# Shaping an antibody Fv against a DUF2007 protein

The target is a DUF2007 domain-containing protein from a Bacillota bacterium: MSMKLLVNCRDDFEAQMLEDVLKSANIPVHRQYRGFGDAAKIYTGLGQDVDLYVREQNLEEARQLLEAFRDGALDHEDQI

The starting binder is an antibody Fv: VH: EVQLVESGGGLVKPGGSLKLSCAASGFTFSSAWMSWVRQTPEKRLEWVAMINPGGSVKYYPDSVKGRFTISRDNAKNTLYLQMSSLRSEDTAMYYCARLYNLSGFDYWGQGTLVTVSA VL: DIQMTQSPASQSASLGESVTITCLASQTISNVLAWYQQKPGKSPQLLIYAASKLADGVPSRFSGSGSGTKFSFKISSLQAEDFVSYYCQQSYTSSLTFGGGTKLEIK

Backbone model:
Amino acid sequence: MSMKLLVNCRDDFEAQMLEDVLKSANIPVHRQYRGFGDAAKIYTGLGQDVDLYVREQNLEEARQLLEAFRDGALDHEDQI
Amino acid sequence: EVQLVESGGGLVKPGGSLKLSCAASGFTFSSAWMSWVRQTPEKRLEWVAMINPGGSVKYYPDSVKGRFTISRDNAKNTLYLQMSSLRSEDTAMYYCARLYNLSGFDYWGQGTLVTVSA
Amino acid sequence: DIQMTQSPASQSASLGESVTITCLASQTISNVLAWYQQKPGKSPQLLIYAASKLADGVPSRFSGSGSGTKFSFKISSLQAEDFVSYYCQQSYTSSLTFGGGTKLEIK
């Protein structure tokens, strides 16, 4: 089973929020940090990029879940 | 329906402490990012704390870091804000709010007033 | 921290007119911006999220646009209940910040 890149997050904050969504759906996720892109470009004040990986069999479900979350379709309230 | 009800506000002297509560109902509290937001007498809105669903990750602005602690009890559907070393500039209406995905707060309580005065 | 500069601080207008309120971010916030309405004595209510998406139940006379650093909020065909306060807010970073607010007053 191979791990596939799901999404690049801009920082730990975005990564944590998306991980919490994935965990609520029982999708295991791995966070992998990228340092600053080129070390010669450090001190620009940019945050640290974070990649989220999932197993290949979960990739499509994870993508659909994140799209629904960003569009506001994951409502925490029952609707009748 | 989603309801957020704050309590615990009051009058306190500078240097004092106060613990706010927010009772949540009408949604799955344990799946939501929750926040405290305050509104000053000058009507400025200021975010003061945020906590993830599991309660393990917390964020604060520098103005309250080290003085305020956000916490939650998912079994009781309750959000808390422990405030200490209170200052006059902490005088505000304190709202409990639910973060809506990555953008904005979709439900707010009615607020609880904290007045810090000598 | 990302400063949100909201203008104008107050605006007068007549029923049926349109108004535009702006927020400028001190650095890019992509589209991670919300607009709130606050009636006197009440808590804020979400109107717009993701810069341009209407929250459920919000009338279509409200709209938002922009990305990056400049954002606009427009109310078309002003109604009496619209003469209240409005705020923008970014949640692009973990240090959330609000604009200073705009009070809309009937002329």

Numbering is sequential along each chain. Binder residues carry VH or VL, and unprefixed residues belong to the target. All structures and binding effects here are computational predictions, not experimental measurements.

The site includes a helical face bearing F13, Q16, M17 and D20, the nearby loop residue R10, and the stretch from F69 to E77. Initially, VH W33 lies against the helix, VH CDR-H3 reaches from M17 to H76, and VL touches R10, F13 and D71. Each variant is compared with the parent sequence, the best design so far.

## 1. VH G54V + VH Y100G + VH N101T + VL L96F

Is predicted binding lower or higher after these replacements? Neither; it is essentially the same, and the parent sequence stays.

In CDR-H3, VH Y100 and VH N101 hydrogen-bond to the backbone of G72 and F69, respectively. Their replacements only graze that region. Meanwhile VL F96 gains contact with F13, VL Y49 meets G72, and VH 54 still makes no lasting contact. Either the lost bonds matter little or the new packing compensates.

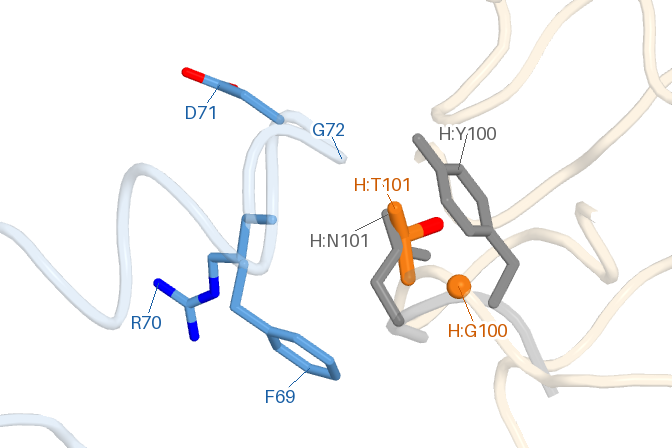
VH N101T and VH Y100G near F69, R70, D71 and G72, with old side chains gray, new ones orange and target residues blue. Here and below, any dashes link polar atoms that lie close in one sampled model; the text follows the consensus of the predictions, so the two can differ.

## 2. VH V57K + VH Y100R

What does this pair do to predicted affinity? Nothing discernible, so it is not kept.

In CDR-H2, VH K57 rests on Q16 as valine did, and VH R100 preserves the hydrogen bond to the G72 backbone. Neither new positive charge forms a salt bridge, which may explain why the acidic target offers no reward.

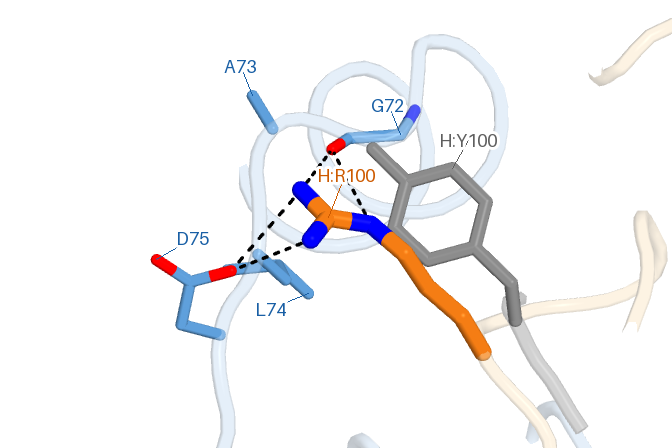
VH Y100R beside G72, A73, L74 and D75.

## 3. VH L99D + VL Y92K

Would you call this pair beneficial, detrimental or neutral? Strongly detrimental in the prediction.

In the parent sequence, VH L99 packs against M17, while VL Y92 of CDR-L3 lies against R10 and hydrogen-bonds to it through its own backbone. The variant has no reliable modelled pose. Plausibly, aspartate is costly to bury beside methionine, and lysine repels arginine.

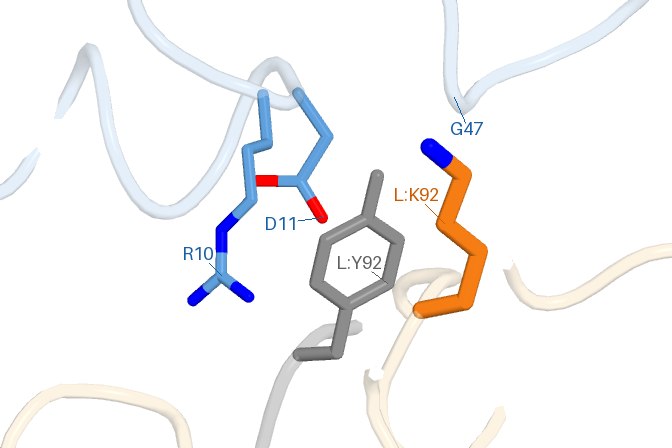
VL Y92K with R10, D11 and G47.

## 4. VH G26R + VH N52Y + VH L99M + VH L102P

Is this variant predicted to be a stronger binder? No, a much weaker one.

VH N52 had hydrogen-bonded to D20, VH L99 and VH L102 had covered M17, and VH G26 had only brushed E77. The new arrangement is uncertain. Tyrosine may be too large for the asparagine's place, and proline may distort CDR-H3, but neither can be singled out.

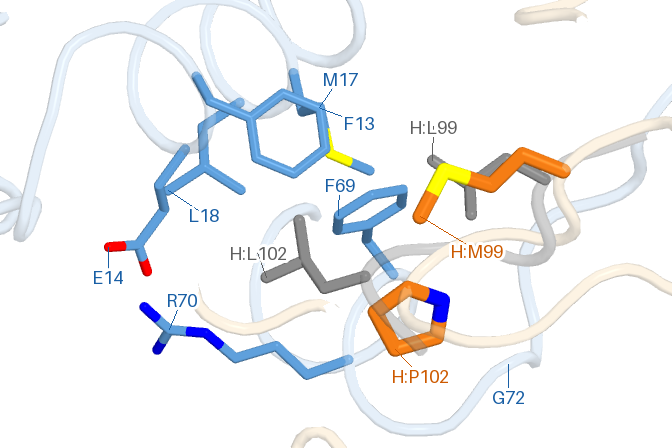
VH L102P and VH L99M near F13, M17, L18 and F69.

## 5. VH S31G + VL S91E

Does predicted binding rise or fall with these replacements? It falls sharply.

Both serines touch the target only lightly, VH S31 at H76 and VL S91 at R10 and F13. Those contacts do not explain the loss, and the variant cannot be placed with confidence. One possibility is that glutamate fits poorly within CDR-L3.

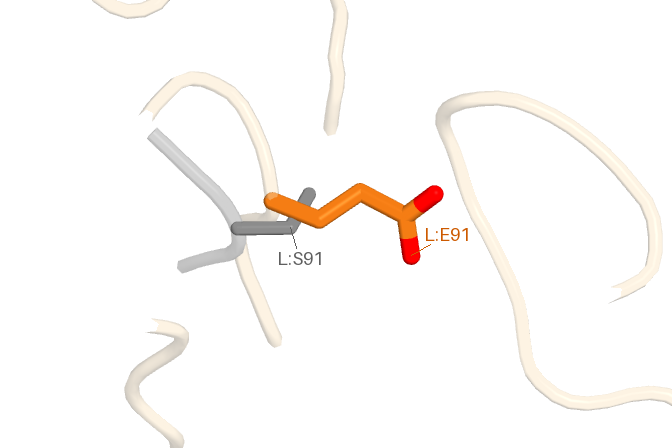
VL S91E, with no target residue close enough to be drawn.

## 6. VH G26K + VH N52Q + VH R98T + VL T93F

How does computed affinity respond to this set? It decreases greatly.

The set alters VH N52, the partner of D20, and VH R98, which packs against H76, along with two marginal contacts. No dependable pose emerges. Glutamine keeps the amide of asparagine but adds a carbon, which could spoil the hydrogen-bond geometry, though the other replacements may equally be responsible.

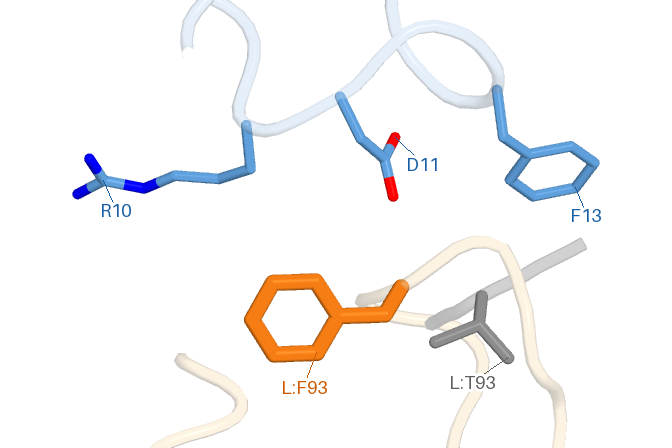
VL T93F near R10, D11 and F13.

## 7. VH N52L + VL Y92V

Is this pair predicted to help, harm or make no difference? It harms, and by a wide margin.

Leucine is near asparagine in size but cannot hydrogen-bond to D20 through its side chain. Valine offers R10 far less surface than a tyrosine ring. Either loss could matter, although the variant's position on the target is unresolved.

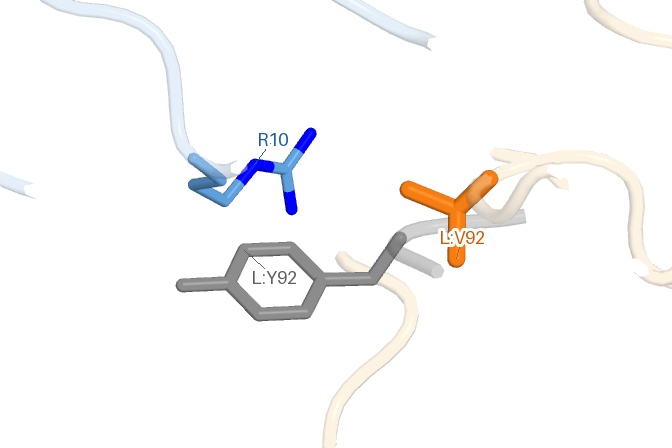
VL Y92V beside R10.

## 8. VH Y59M + VH R98L

Should we expect tighter binding from this variant? No, it is predicted to be weaker.

VH Y59 in CDR-H2 sets its ring against F13, and VH R98 lies against H76. The new contacts cannot be read reliably. Flexible methionine may be a poor substitute for an aromatic ring, and leucine removes a positive charge near an acidic stretch.

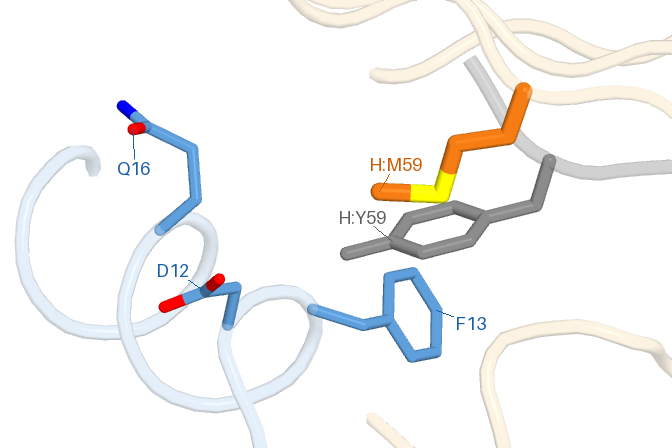
VH Y59M with D12, F13 and Q16.

## 9. VL T93W + VL S94M

Is modelled binding lower or higher after this pair? Much lower.

These small CDR-L3 residues border F13: VL S94 packs against it, and VL T93 skims both it and R10. The enlarged loop yields no trustworthy pose. Extra hydrophobic surface might seem to suit phenylalanine, but there may be too little room here.

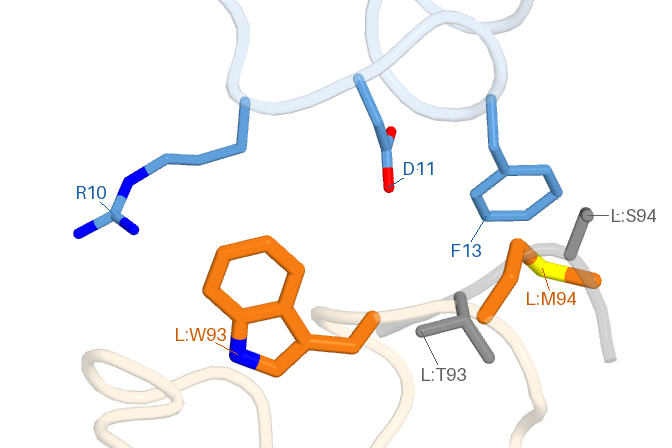
VL S94M and VL T93W near R10, D11 and F13.

## 10. VH N52H + VH Y100A + VH N101H + VL Y92W

What is the predicted effect of this set on affinity? A large decrease.

Every replaced residue had made a hydrogen bond, and the variant's binding mode is unclear. Variant 1 tolerated changes at VH 100 and VH 101, so suspicion leans toward VH N52H and VL Y92W. Their rings may fit poorly against D20 and R10.

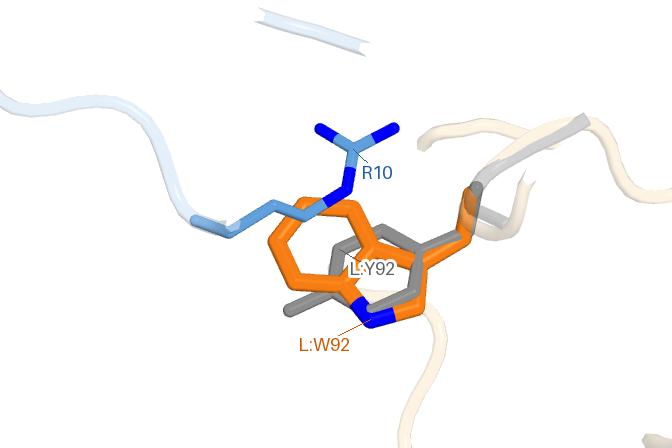
VL Y92W beside R10, with the variant laid onto the parent sequence's pose.

## 11. VH F27V + VL Y92L

Which label fits this pair: beneficial, detrimental or neutral? Detrimental, by prediction.

VH F27 has no persistent target contact, though it may support CDR-H1 from within. Leucine at VL 92 remains hydrophobic but lacks the flat ring that lay against R10. With no convincing pose, both explanations stay open.

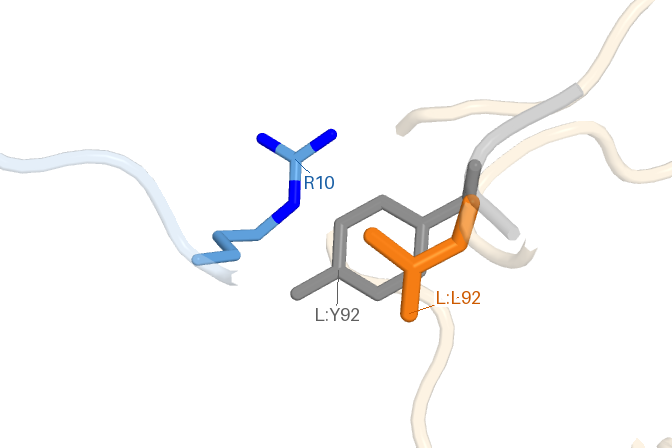
VL Y92L next to R10.

## 12. VH Y59L + VH Y107D

Does this variant bind more strongly in the model? No, it binds more weakly.

The ring against F13 is removed again, and aspartate replaces a tyrosine that just reached E77, possibly bringing like charges together. The pose is uncertain, but the shared loss with variant 8 suggests that F13 prefers an aromatic neighbor at VH 59.

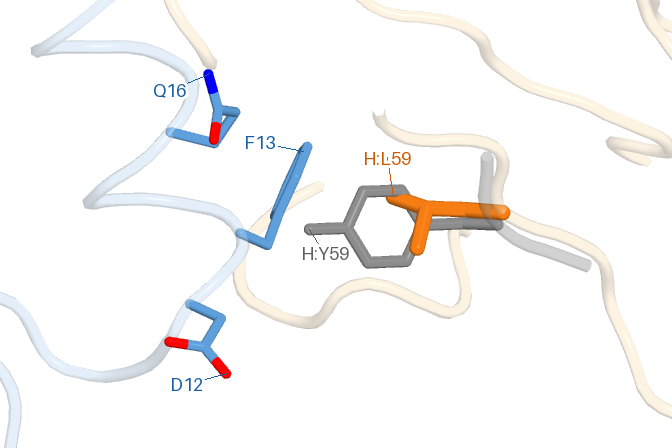
VH Y59L near D12, F13 and Q16.

## 13. VH W33Y + VH L99F

Is predicted binding lower or higher with this pair? Far higher, and the variant becomes the parent sequence.

In CDR-H1, VH W33 had covered F13, Q16 and M17 and hydrogen-bonded to D20. Tyrosine gives up F13, keeps M17 and the D20 bond, and adds a bond to the Q16 backbone. VH F99 still packs on M17, and its backbone now hydrogen-bonds to H76. Elsewhere, VL Y49 meets G72 and VL K53 bonds to the D71 backbone.

An aromatic ring is a good partner for methionine, and may fill this space better than leucine. The credit, however, belongs to the pair.

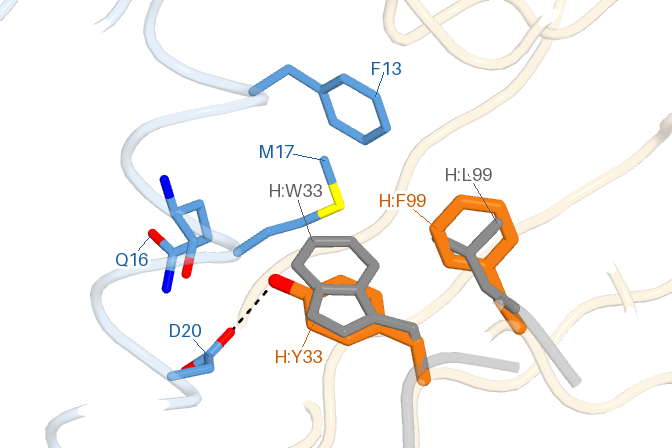
VH W33Y and VH L99F against F13, Q16, M17 and D20.

## 14. VH Y33W + VH P53I + VH V57T + VH L102G

How does this set affect predicted affinity? It increases, and all of these replacements are carried forward.

Restored tryptophan at VH 33 spans F13, Q16, M17 and D20, retaining the D20 hydrogen bond. VH I53 packs on D20 as proline did. VH T57 loosens contact with Q16, and VH G102 largely withdraws from M17 and F69. VH F99 now reaches F13, while VH R98 and VH Y100 leave H76. The bond to the D71 backbone passes from VL K53 to VL Y49.

Perhaps removing the leucine lets the large rings settle against the helix, though no variant tests this alone.

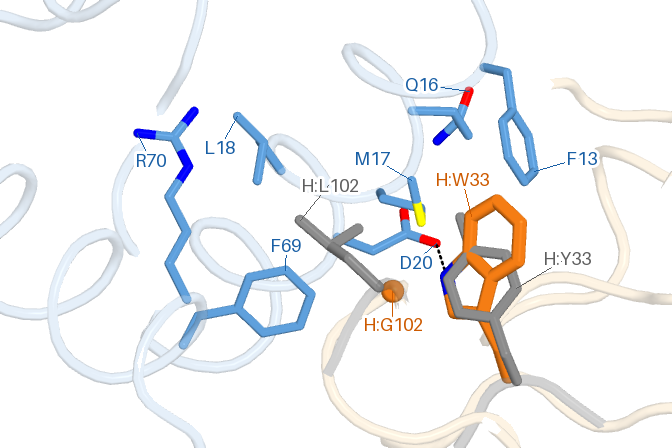
VH Y33W and VH L102G near F13, Q16, M17, D20 and F69.

## 15. VH Y100G + VH N101G

Is this pair beneficial, detrimental or neutral in the prediction? Neutral, so the parent sequence stays.

VH 100 loses its bond to the G72 backbone and its packing on G72 and D75. VH G101 only brushes F69 and G72, and VH F99 slips off F13. As variant 1 hinted, these two side chains seem to contribute little overall despite their visible contacts.

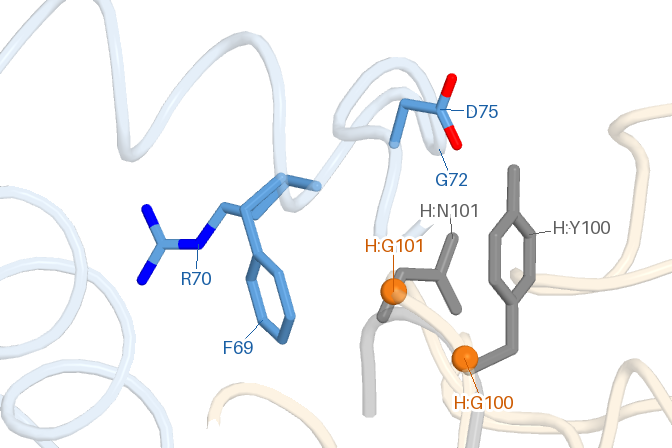
VH N101G and VH Y100G beside F69, R70, G72 and D75.

## 16. VH S31I + VH T57F + VH R98D + VL Y92P

Is this variant a stronger binder by prediction? No, it is far weaker.

VH R98 had formed a salt bridge with D75; aspartate instead hydrogen-bonds to H76. VL P92 abandons R10 for F13, which VL S94 no longer touches. VH F57 packs on F13 and Q16, while VH I31 grazes S24 as serine did. The added packing apparently cannot offset the lost salt bridge and R10 contacts.

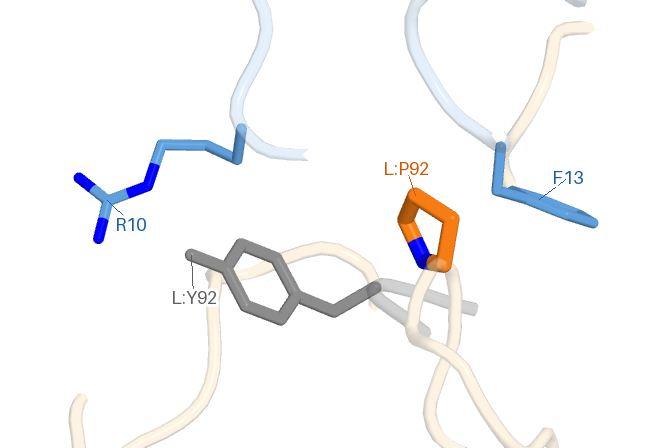
VL Y92P with R10 and F13.

## What does this target want from a binder?

The best design overall is variant 14: VH: EVQLVESGGGLVKPGGSLKLSCAASGFTFSSAWMSWVRQTPEKRLEWVAMINIGGSTKYYPDSVKGRFTISRDNAKNTLYLQMSSLRSEDTAMYYCARFYNGSGFDYWGQGTLVTVSA VL: DIQMTQSPASQSASLGESVTITCLASQTISNVLAWYQQKPGKSPQLLIYAASKLADGVPSRFSGSGSGTKFSFKISSLQAEDFVSYYCQQSYTSSLTFGGGTKLEIK

It differs from the start by VH P53I + VH V57T + VH L99F + VH L102G. Its predicted binding is far better, and its modelled interface is moderately confident.

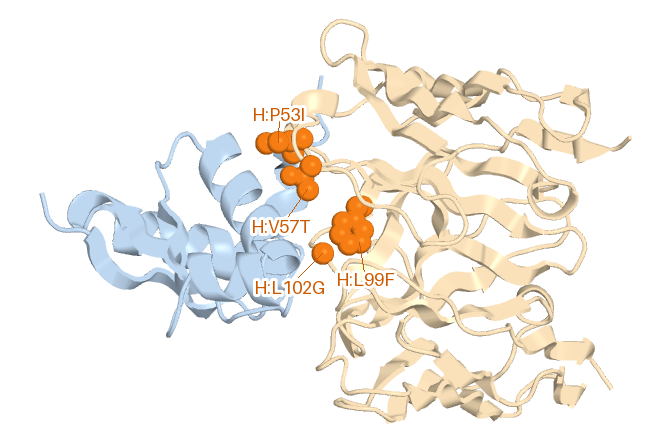
The final complex, with the target pale blue, the binder pale orange and side chains that differ from the start as orange spheres.

The predictions favor an aromatic cover for F13 and M17, built from VH W33, VH Y59 and VH F99, with VH M50 alongside. Around it, they favor keeping the small amide of VH N52 for D20, the ring of VL Y92 for R10 and the positive charge of VH R98 for D75. Every variant altering one of those three fared worse, though always with other replacements present. VL Y49 and VL K53 hold D71, but were never varied.

There appears to be latitude at VH 57, VH 100 and VH 101, and the best design accommodates isoleucine at VH 53 and glycine at VH 102. The predictions argue against acidic residues at VH 98, VH 99 or VL 91, aliphatic substitutes for VH Y59, and added bulk at VL 93 and VL 94.